Substitutions in a helical minibinder against an Algimonas DUF306 protein

This site asks a binder to cover a hydrophobic patch while satisfying the polar groups around it. The target, a DUF306 domain-containing protein from Algimonas, presents isoleucine, valine, leucine and methionine side chains from helix, strands and loops, bordered by glutamines, serines and acidic residues. Nothing here is measured at the bench: structures and effects on binding alike are computed.

Target sequence: MRNFALAAFASATILSACGGGAPKTQAELLLGEWDQTAPVTITQDGQTVIISEGELEYDEDGTSEGEALMTITTMPAEINAFRIKGNTTYVLAGNALTETLTSGTVTAVGDTAQAIQIAELIQASMMQVPTSSSTIVSLDKDTLVVRENESGAEITYKRD

Starting binder, 63 residues: SNKSRLELMIMQVSLKVILIELEELRDATGSDDDREIIDEMIDEVKEKMEEVKEMLKEKAKEQ

The two are predicted to dock like this:
Amino acid sequence: MRNFALAAFASATILSACGGGAPKTQAELLLGEWDQTAPVTITQDGQTVIISEGELEYDEDGTSEGEALMTITTMPAEINAFRIKGNTTYVLAGNALTETLTSGTVTAVGDTAQAIQIAELIQASMMQVPTSSSTIVSLDKDTLVVRENESGAEITYKRD
Amino acid sequence: SNKSRLELMIMQVSLKVILIELEELRDATGSDDDREIIDEMIDEVKEKMEEVKEMLKEKAKEQ
């Protein structure tokens, strides 16, 4: 019996055991894909926004991608929901995460001219102030909790 | 302290919604007197939108 596939599997297992003696850095743990676990409500000056359906990807080259659904609950339902997508460059220093948008799009969920005009306004506003500052509140192999520093919003993600 | 980027964006969106509604009301109004009142309200909203736009410019300089 030639067990080259089994031998390769046993070698990978041995390498995993040897590598398991050194803990991963925060930068290494951040890499990969993350899915938002629960909607988050942000209230600022009596205005309420829900962030949901968030997805993130952090890559080794210092770039990231993200998307989410933003709902402005104080607006009529037909014009209150927007899908936001973005690409960034990011820097992680300790627990400080700084992200700068390199591209961003905002698409209204509704199809009225009003909803489309509002989506264009949100997109322009995002690109006018493209850099955000966040804090890693918690990060391990399965869970990422990030707080956006200006709003104080904390979003919990699970590794994909 | 300064308003956040999110606060300023939501202010812009809220003002835009009001502006759109006022412009629709203005277009539907048959009275010159009522239209003049609505025009004054539109001007006030536009002025506030310019103020928020300037706040975003100042926020961008802090980047």

The binder's first helix lays Leu6, Met9, Ile10, Val13 and Val17 against the patch. Its second helix and tail reach target Val129, Thr131 and Glu150. Each trial modifies the baseline, meaning the best design so far, and all substitutions are in the binder.

1. The binder with E7Y and A60Q is predicted to underperform the baseline by a wide margin. In the baseline, binder Glu7 rests against target Gln44, close to the like charge of Asp45, while binder Ala60 only grazes target Gln128 and Val129. The variant cannot be placed reliably, so it offers no new contacts to inspect. Either larger side chain may be hard to accommodate, but their effects cannot be separated. Neither is kept.

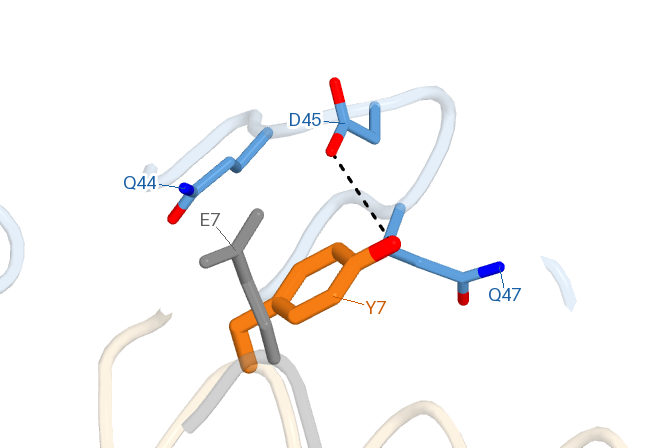
E7Y is shown beside target Gln44, Asp45 and Gln47, with the old side chain in gray, the new one in orange and target residues in blue. Here and below, any dashes link polar atoms that lie close in one sampled model; a bond that most other predictions lack is treated as absent in the text.

2. Introduced together, S4Y and I20V are a large setback for predicted binding. Binder Ser4, just ahead of the first helix, hydrogen-bonds to target Gln44 and lies against Glu150. Further along, binder Ile20 touches target Gln114. No dependable binding arrangement emerges for the variant. Tyrosine may be too bulky to reproduce the serine's hydrogen bond, and valine may fall short of its partner, though neither explanation is isolated. The starting design remains the baseline.

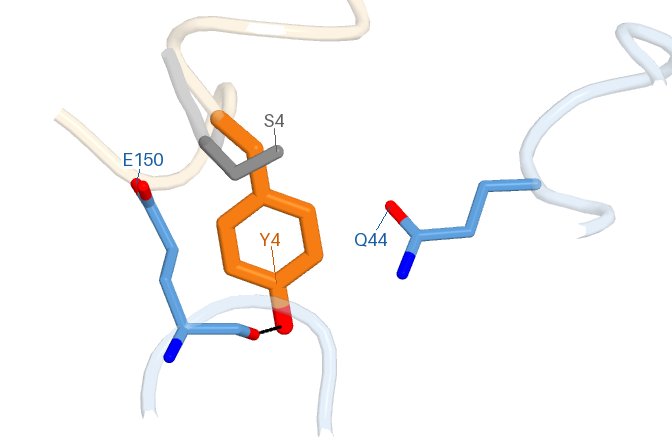
S4Y is shown with target Gln44 and Glu150.

3. The computed verdict on S4K with V13K is greatly reduced binding. Binder Val13 sits in the middle of the hydrophobic patch, against target Met75, Ile118 and Ile122. A lysine there would probably have to shed water without finding a countercharge. The variant's position on the target is uncertain, however, and replacing binder Ser4 again puts the hydrogen bond to target Gln44 at risk. Both substitutions are dropped.

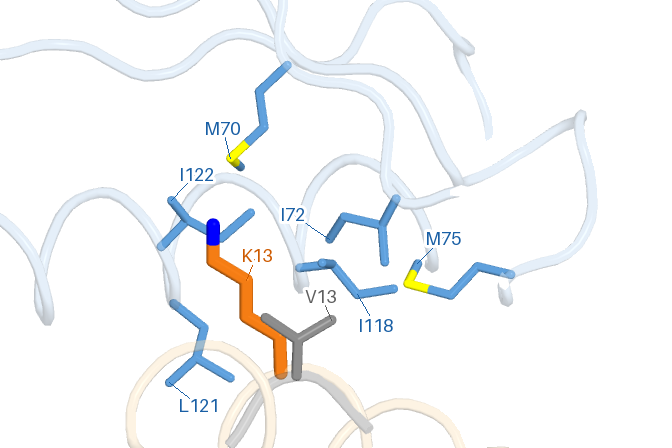
V13K, laid onto the earlier design's pose, is shown among target Met70, Ile72, Met75, Ile118, Leu121 and Ile122.

4. The model estimates that R5K boosts binding. At the start of the first helix, binder Arg5 hydrogen-bonds to the backbone of target Val129, packs against Val129 and Ser132, and bonds through its own backbone to target Glu150. Lysine keeps the Val129 and Glu150 interactions and turns the Ser132 contact into a hydrogen bond. Its compact amino group may fit between these acceptors better than the broad guanidinium does. R5K enters the baseline.

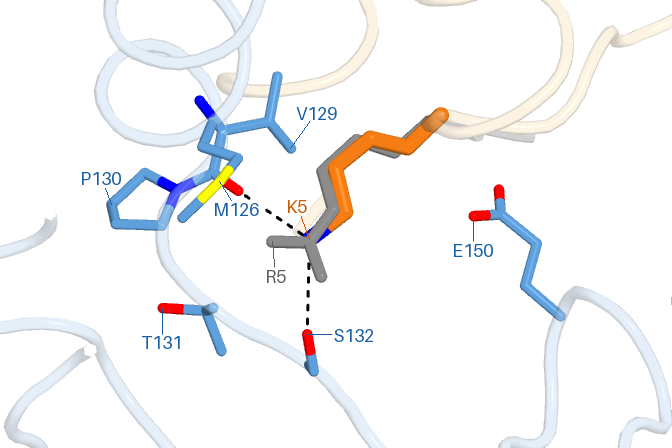
R5K is shown with target Met126, Val129, Pro130, Thr131, Ser132 and Glu150.

5. The binder with I20F is predicted to outbind the baseline. Where binder Ile20 reaches only target Gln114, phenylalanine also lies against Gln117 and Ile118. The ring plausibly helps by covering more of the target helix at the edge of the patch. Elsewhere, binder Val17 gains contact with target Met75, and binder Gln63 gains a hydrogen bond to target Thr131. I20F is carried forward with R5K.

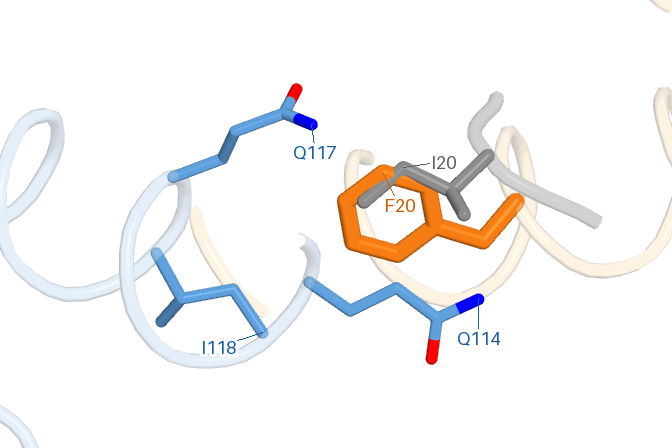
I20F is shown beside target Gln114, Gln117 and Ile118.

6. Introduced into this binder, I10M is a roughly neutral change for modelled binding. Isoleucine and methionine at this first-helix position both pack against target Gln47, Val49 and Ile72, so the flexible thioether seems to do much the same job as the branched chain. The neighboring binder Met9 loses its contact with target Met70, with no evident net cost. The baseline keeps Ile10.

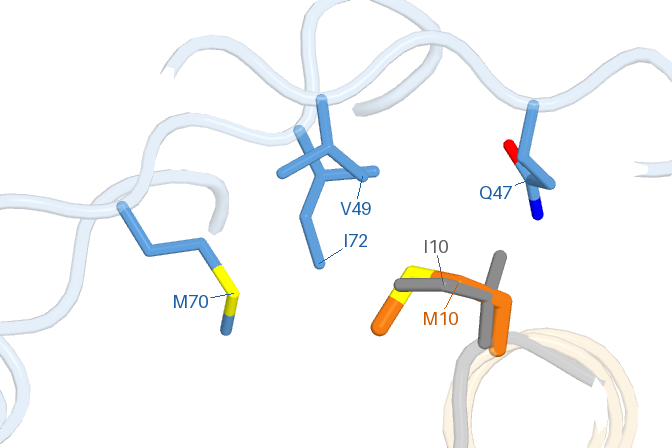
I10M is shown with target Gln47, Val49, Met70 and Ile72.

7. The predicted verdict on K16R is essentially unchanged binding. Binder Lys16, on the first helix, lies against target Leu121. Arginine preserves that contact and adds a hydrogen bond to target Gln117. A bond at the rim of an interface competes with water, which may be why this one brings no clear gain. Lys16 stays.

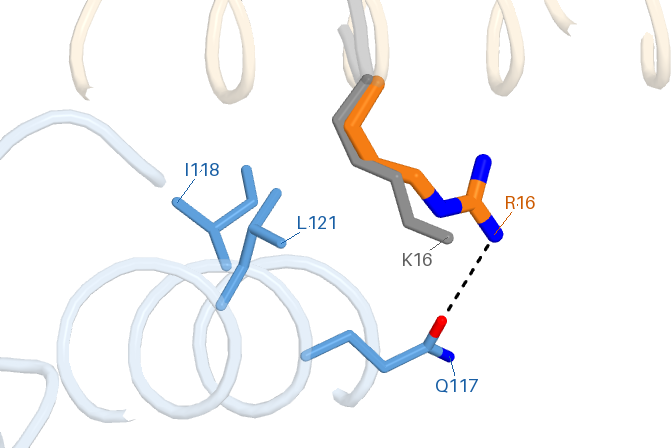
K16R is shown beside target Gln117, Ile118 and Leu121.

8. The model estimates that L56R diminishes binding. In the current baseline, binder Leu56 on the second helix only brushes target Ser125, Gln128 and Val129. Arginine packs against Gln128 and hydrogen-bonds to it, but binder Gln63 loses a hydrogen bond to target Thr131. The long, charged side chain may win its local contact by unsettling the binder's tail. L56R is set aside.

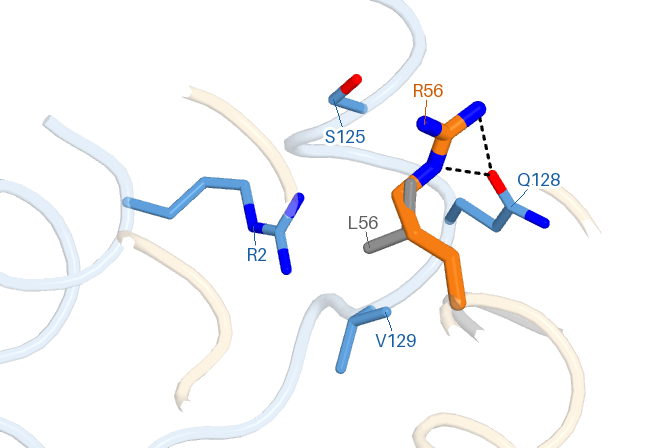
L56R is shown with target Arg2, Ser125, Gln128 and Val129.

9. The binder with L56D and Q63R falls far below the baseline in predicted binding. Binder Gln63, the last residue, rests on target Val129 and Thr131 and hydrogen-bonds to the backbone and side chain of Thr131. The variant has no trustworthy bound structure. Arginine may fail to reproduce those bonds, and aspartate may be poorly suited to the leucine's place near target Val129. Either could be responsible, and neither is retained.

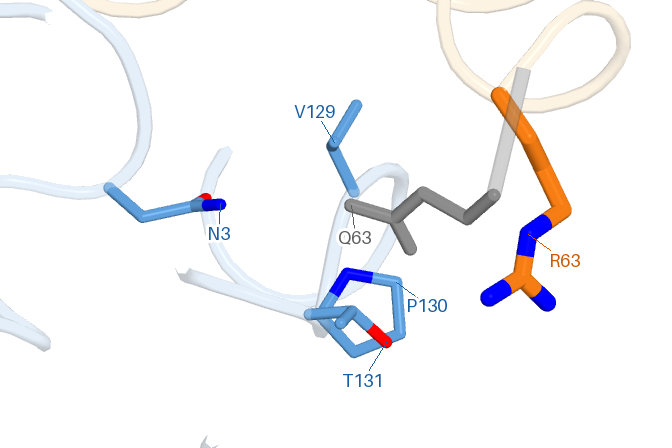
Q63R is shown with target Asn3, Val129, Pro130 and Thr131.

10. Introduced together, M9P and V17I are a severe setback for computed binding. Binder Met9 contacts target Met70, Ile122 and Ser125, while binder Val17 contacts target Met75 and Ile79. The model cannot settle where the variant sits. Proline is the likelier cause, since it lacks the backbone NH that a helix needs and falls within the main binding helix, but V17I is not tested alone. The baseline stands.

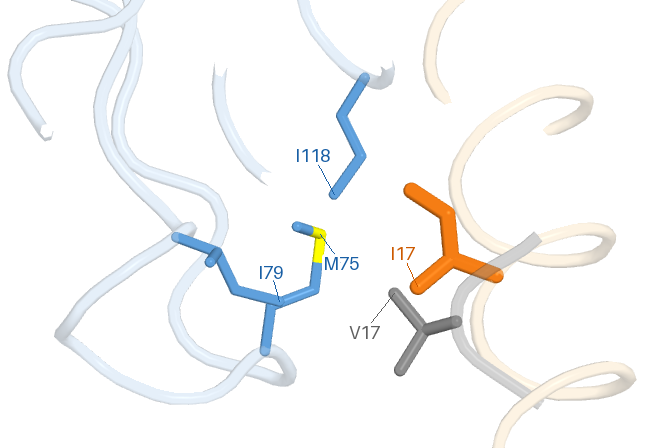
V17I is shown beside target Met75, Ile79 and Ile118.

11. The modelled verdict on I10L with E62A is improved binding. Binder Leu10 keeps the isoleucine's packing against target Gln47, Val49 and Ile72 and adds a hydrogen bond from its backbone to Gln47. Binder Leu56 also settles against target Ser125 and Gln128. Binder position 62 has no persistent target contact as either glutamate or alanine. The contacts point toward a better fit for leucine, although an indirect effect of helix-favoring alanine remains possible. Both substitutions join the baseline.

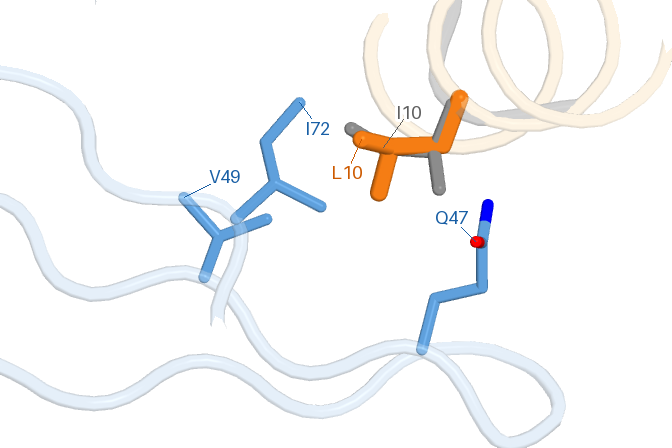
I10L is shown with target Gln47, Val49 and Ile72.

12. The model estimates that S14N with D33L leaves binding about the same. Binder Ser14 hydrogen-bonds to target Gln47, which asparagine hardly reaches. Position 33, on the binder's second helix, makes no lasting target contact before or after. Meanwhile, binder Lys3 gains a salt bridge to target Asp45, and binder Leu6 and Met9 gain contact with target Met1. These gains may offset the lost bond, or the bond may matter little. Neither substitution is adopted.

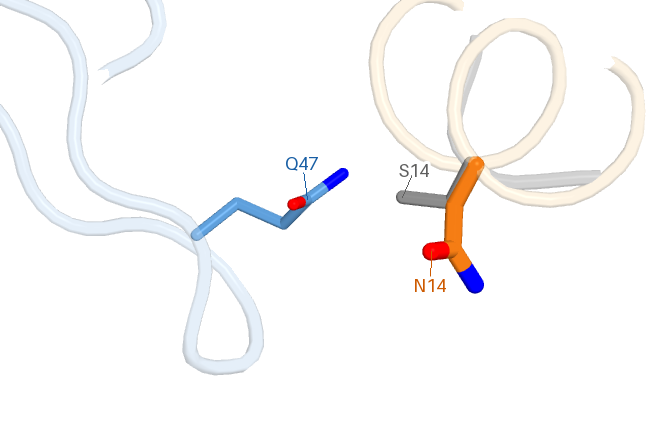
S14N is shown beside target Gln47.

13. The binder with L10F is predicted to underperform the baseline. Phenylalanine still meets target Gln47, Val49 and Ile72, but the backbone hydrogen bond to Gln47 disappears. On the second helix, binder Leu56 stops packing against target Ser125, as does binder Lys59 against target Val129. A rigid ring may be too bulky for a space that accepts isoleucine, methionine and leucine, shifting the binder as a whole. Leu10 stays.

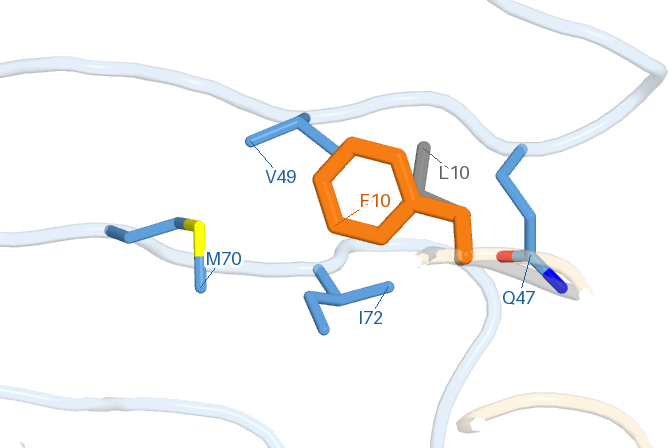
L10F is shown with target Gln47, Val49, Met70 and Ile72.

14. Introduced into this binder, E7K and K53E are a setback for predicted binding. Binder Lys7 gives up the glutamate's packing against target Gln44 but replaces the like-charge approach to Asp45 with a salt bridge. On the second helix, the backbone hydrogen bond from binder Lys53 to target Gln128 fades to a glancing contact with Glu53. Target Ser125 gains a hydrogen bond from binder Gln12 and loses its packing with binder Leu56. The losses may outweigh the new charge pair, whose own value is unresolved. Both substitutions are discarded.

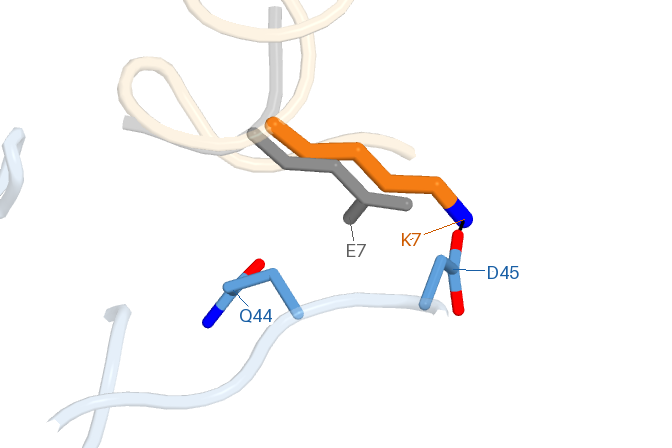
E7K is shown beside target Gln44 and Asp45.

15. The computed verdict on M49I with K53A is reduced binding. Binder Met49 skims target Leu121, whereas isoleucine holds no steady contact, and binder Ala53 lacks the backbone hydrogen bond to target Gln128. Binder Leu56 loses its packing against target Ser125, Gln128 and Val129. New contacts from binder Gln12 to target Ser125 and from binder Ala60 to target Gln128 apparently do not compensate. As in trial 14, replacing Lys53 coincides with a looser Leu56, but a second substitution again clouds the cause. The baseline is unchanged.

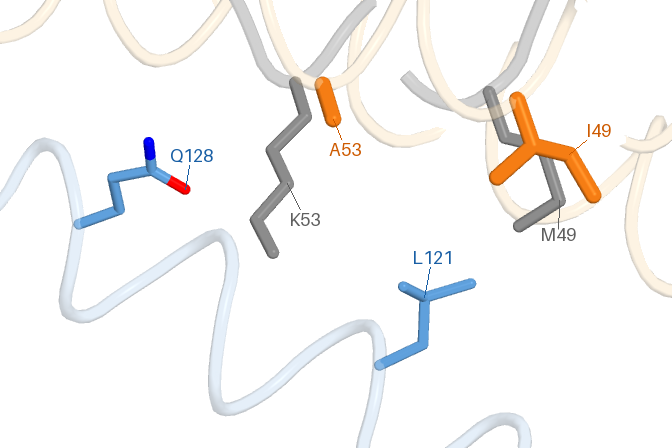
K53A and M49I are shown with target Leu121 and Gln128.

16. The model estimates that M9I with A60G boosts binding. Binder Ile9 keeps the methionine's contacts with target Ile122 and Ser125 and exchanges target Met70 for Met1. Binder position 60 only grazes target Gln128 and Val129, as either alanine or glycine. Isoleucine may fill the space with less flexibility to lose, but the contacts do not clearly explain the gain or assign it to either substitution. Both are kept.

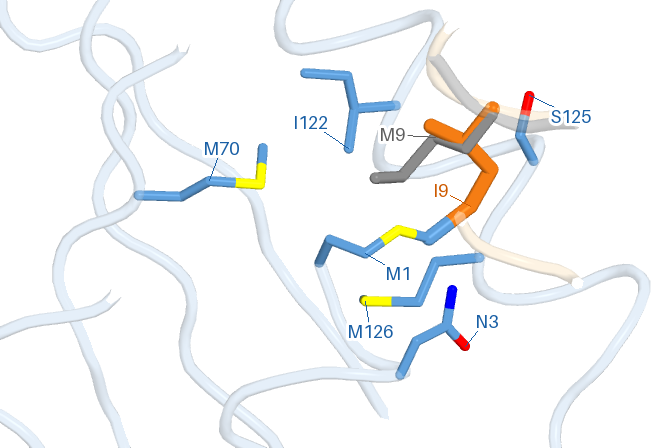
M9I is shown among target Met1, Asn3, Met70, Ile122, Ser125 and Met126.

The best design overall comes from trial 16 and carries R5K, M9I, I10L, I20F, A60G and E62A. Its predicted binding is far better than that of the starting design, and its interface is modelled with confidence.

Final binder: SNKSKLELILMQVSLKVILFELEELRDATGSDDDREIIDEMIDEVKEKMEEVKEMLKEKGKAQ

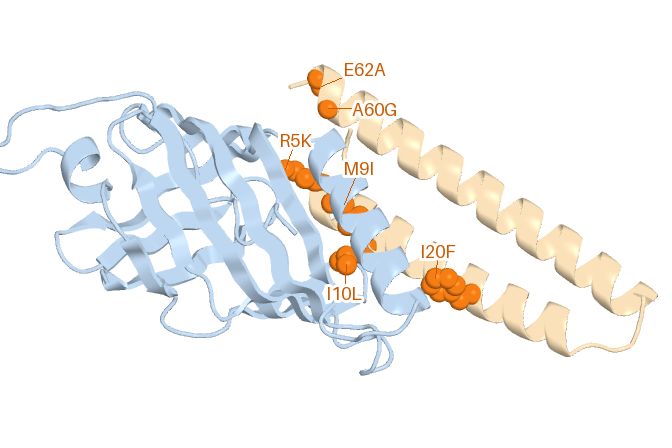
The final complex is shown with the target in pale blue, the binder in pale orange and the side chains that differ from the start as orange spheres.

Against this target, the predictions favor an unbroken first helix with an aliphatic face. Binder Leu6 covers target Ile42, binder Ile9 meets target Ile122, binder Leu10 meets target Val49 and Ile72, and binder Val13 sits among target Met75, Ile118 and Ile122. Aromatic bulk is favored at binder position 20, where it can spread over target Gln114, Gln117 and Ile118, and disfavored at position 10.

Around that face, the predictions favor lysine at binder position 5, hydrogen-bonding to target Ser132 and the Val129 backbone, and leucine over arginine at position 56. Binder Ser4, Lys53 and Gln63 look worth preserving, although that evidence comes only from paired substitutions. The same caveat applies to avoiding a charge at position 13 and proline at position 9. An added hydrogen bond or salt bridge at the rim does not reliably improve predicted binding, and it appears a poor trade when the second helix or tail loses contact with the target between Ser125 and Thr131.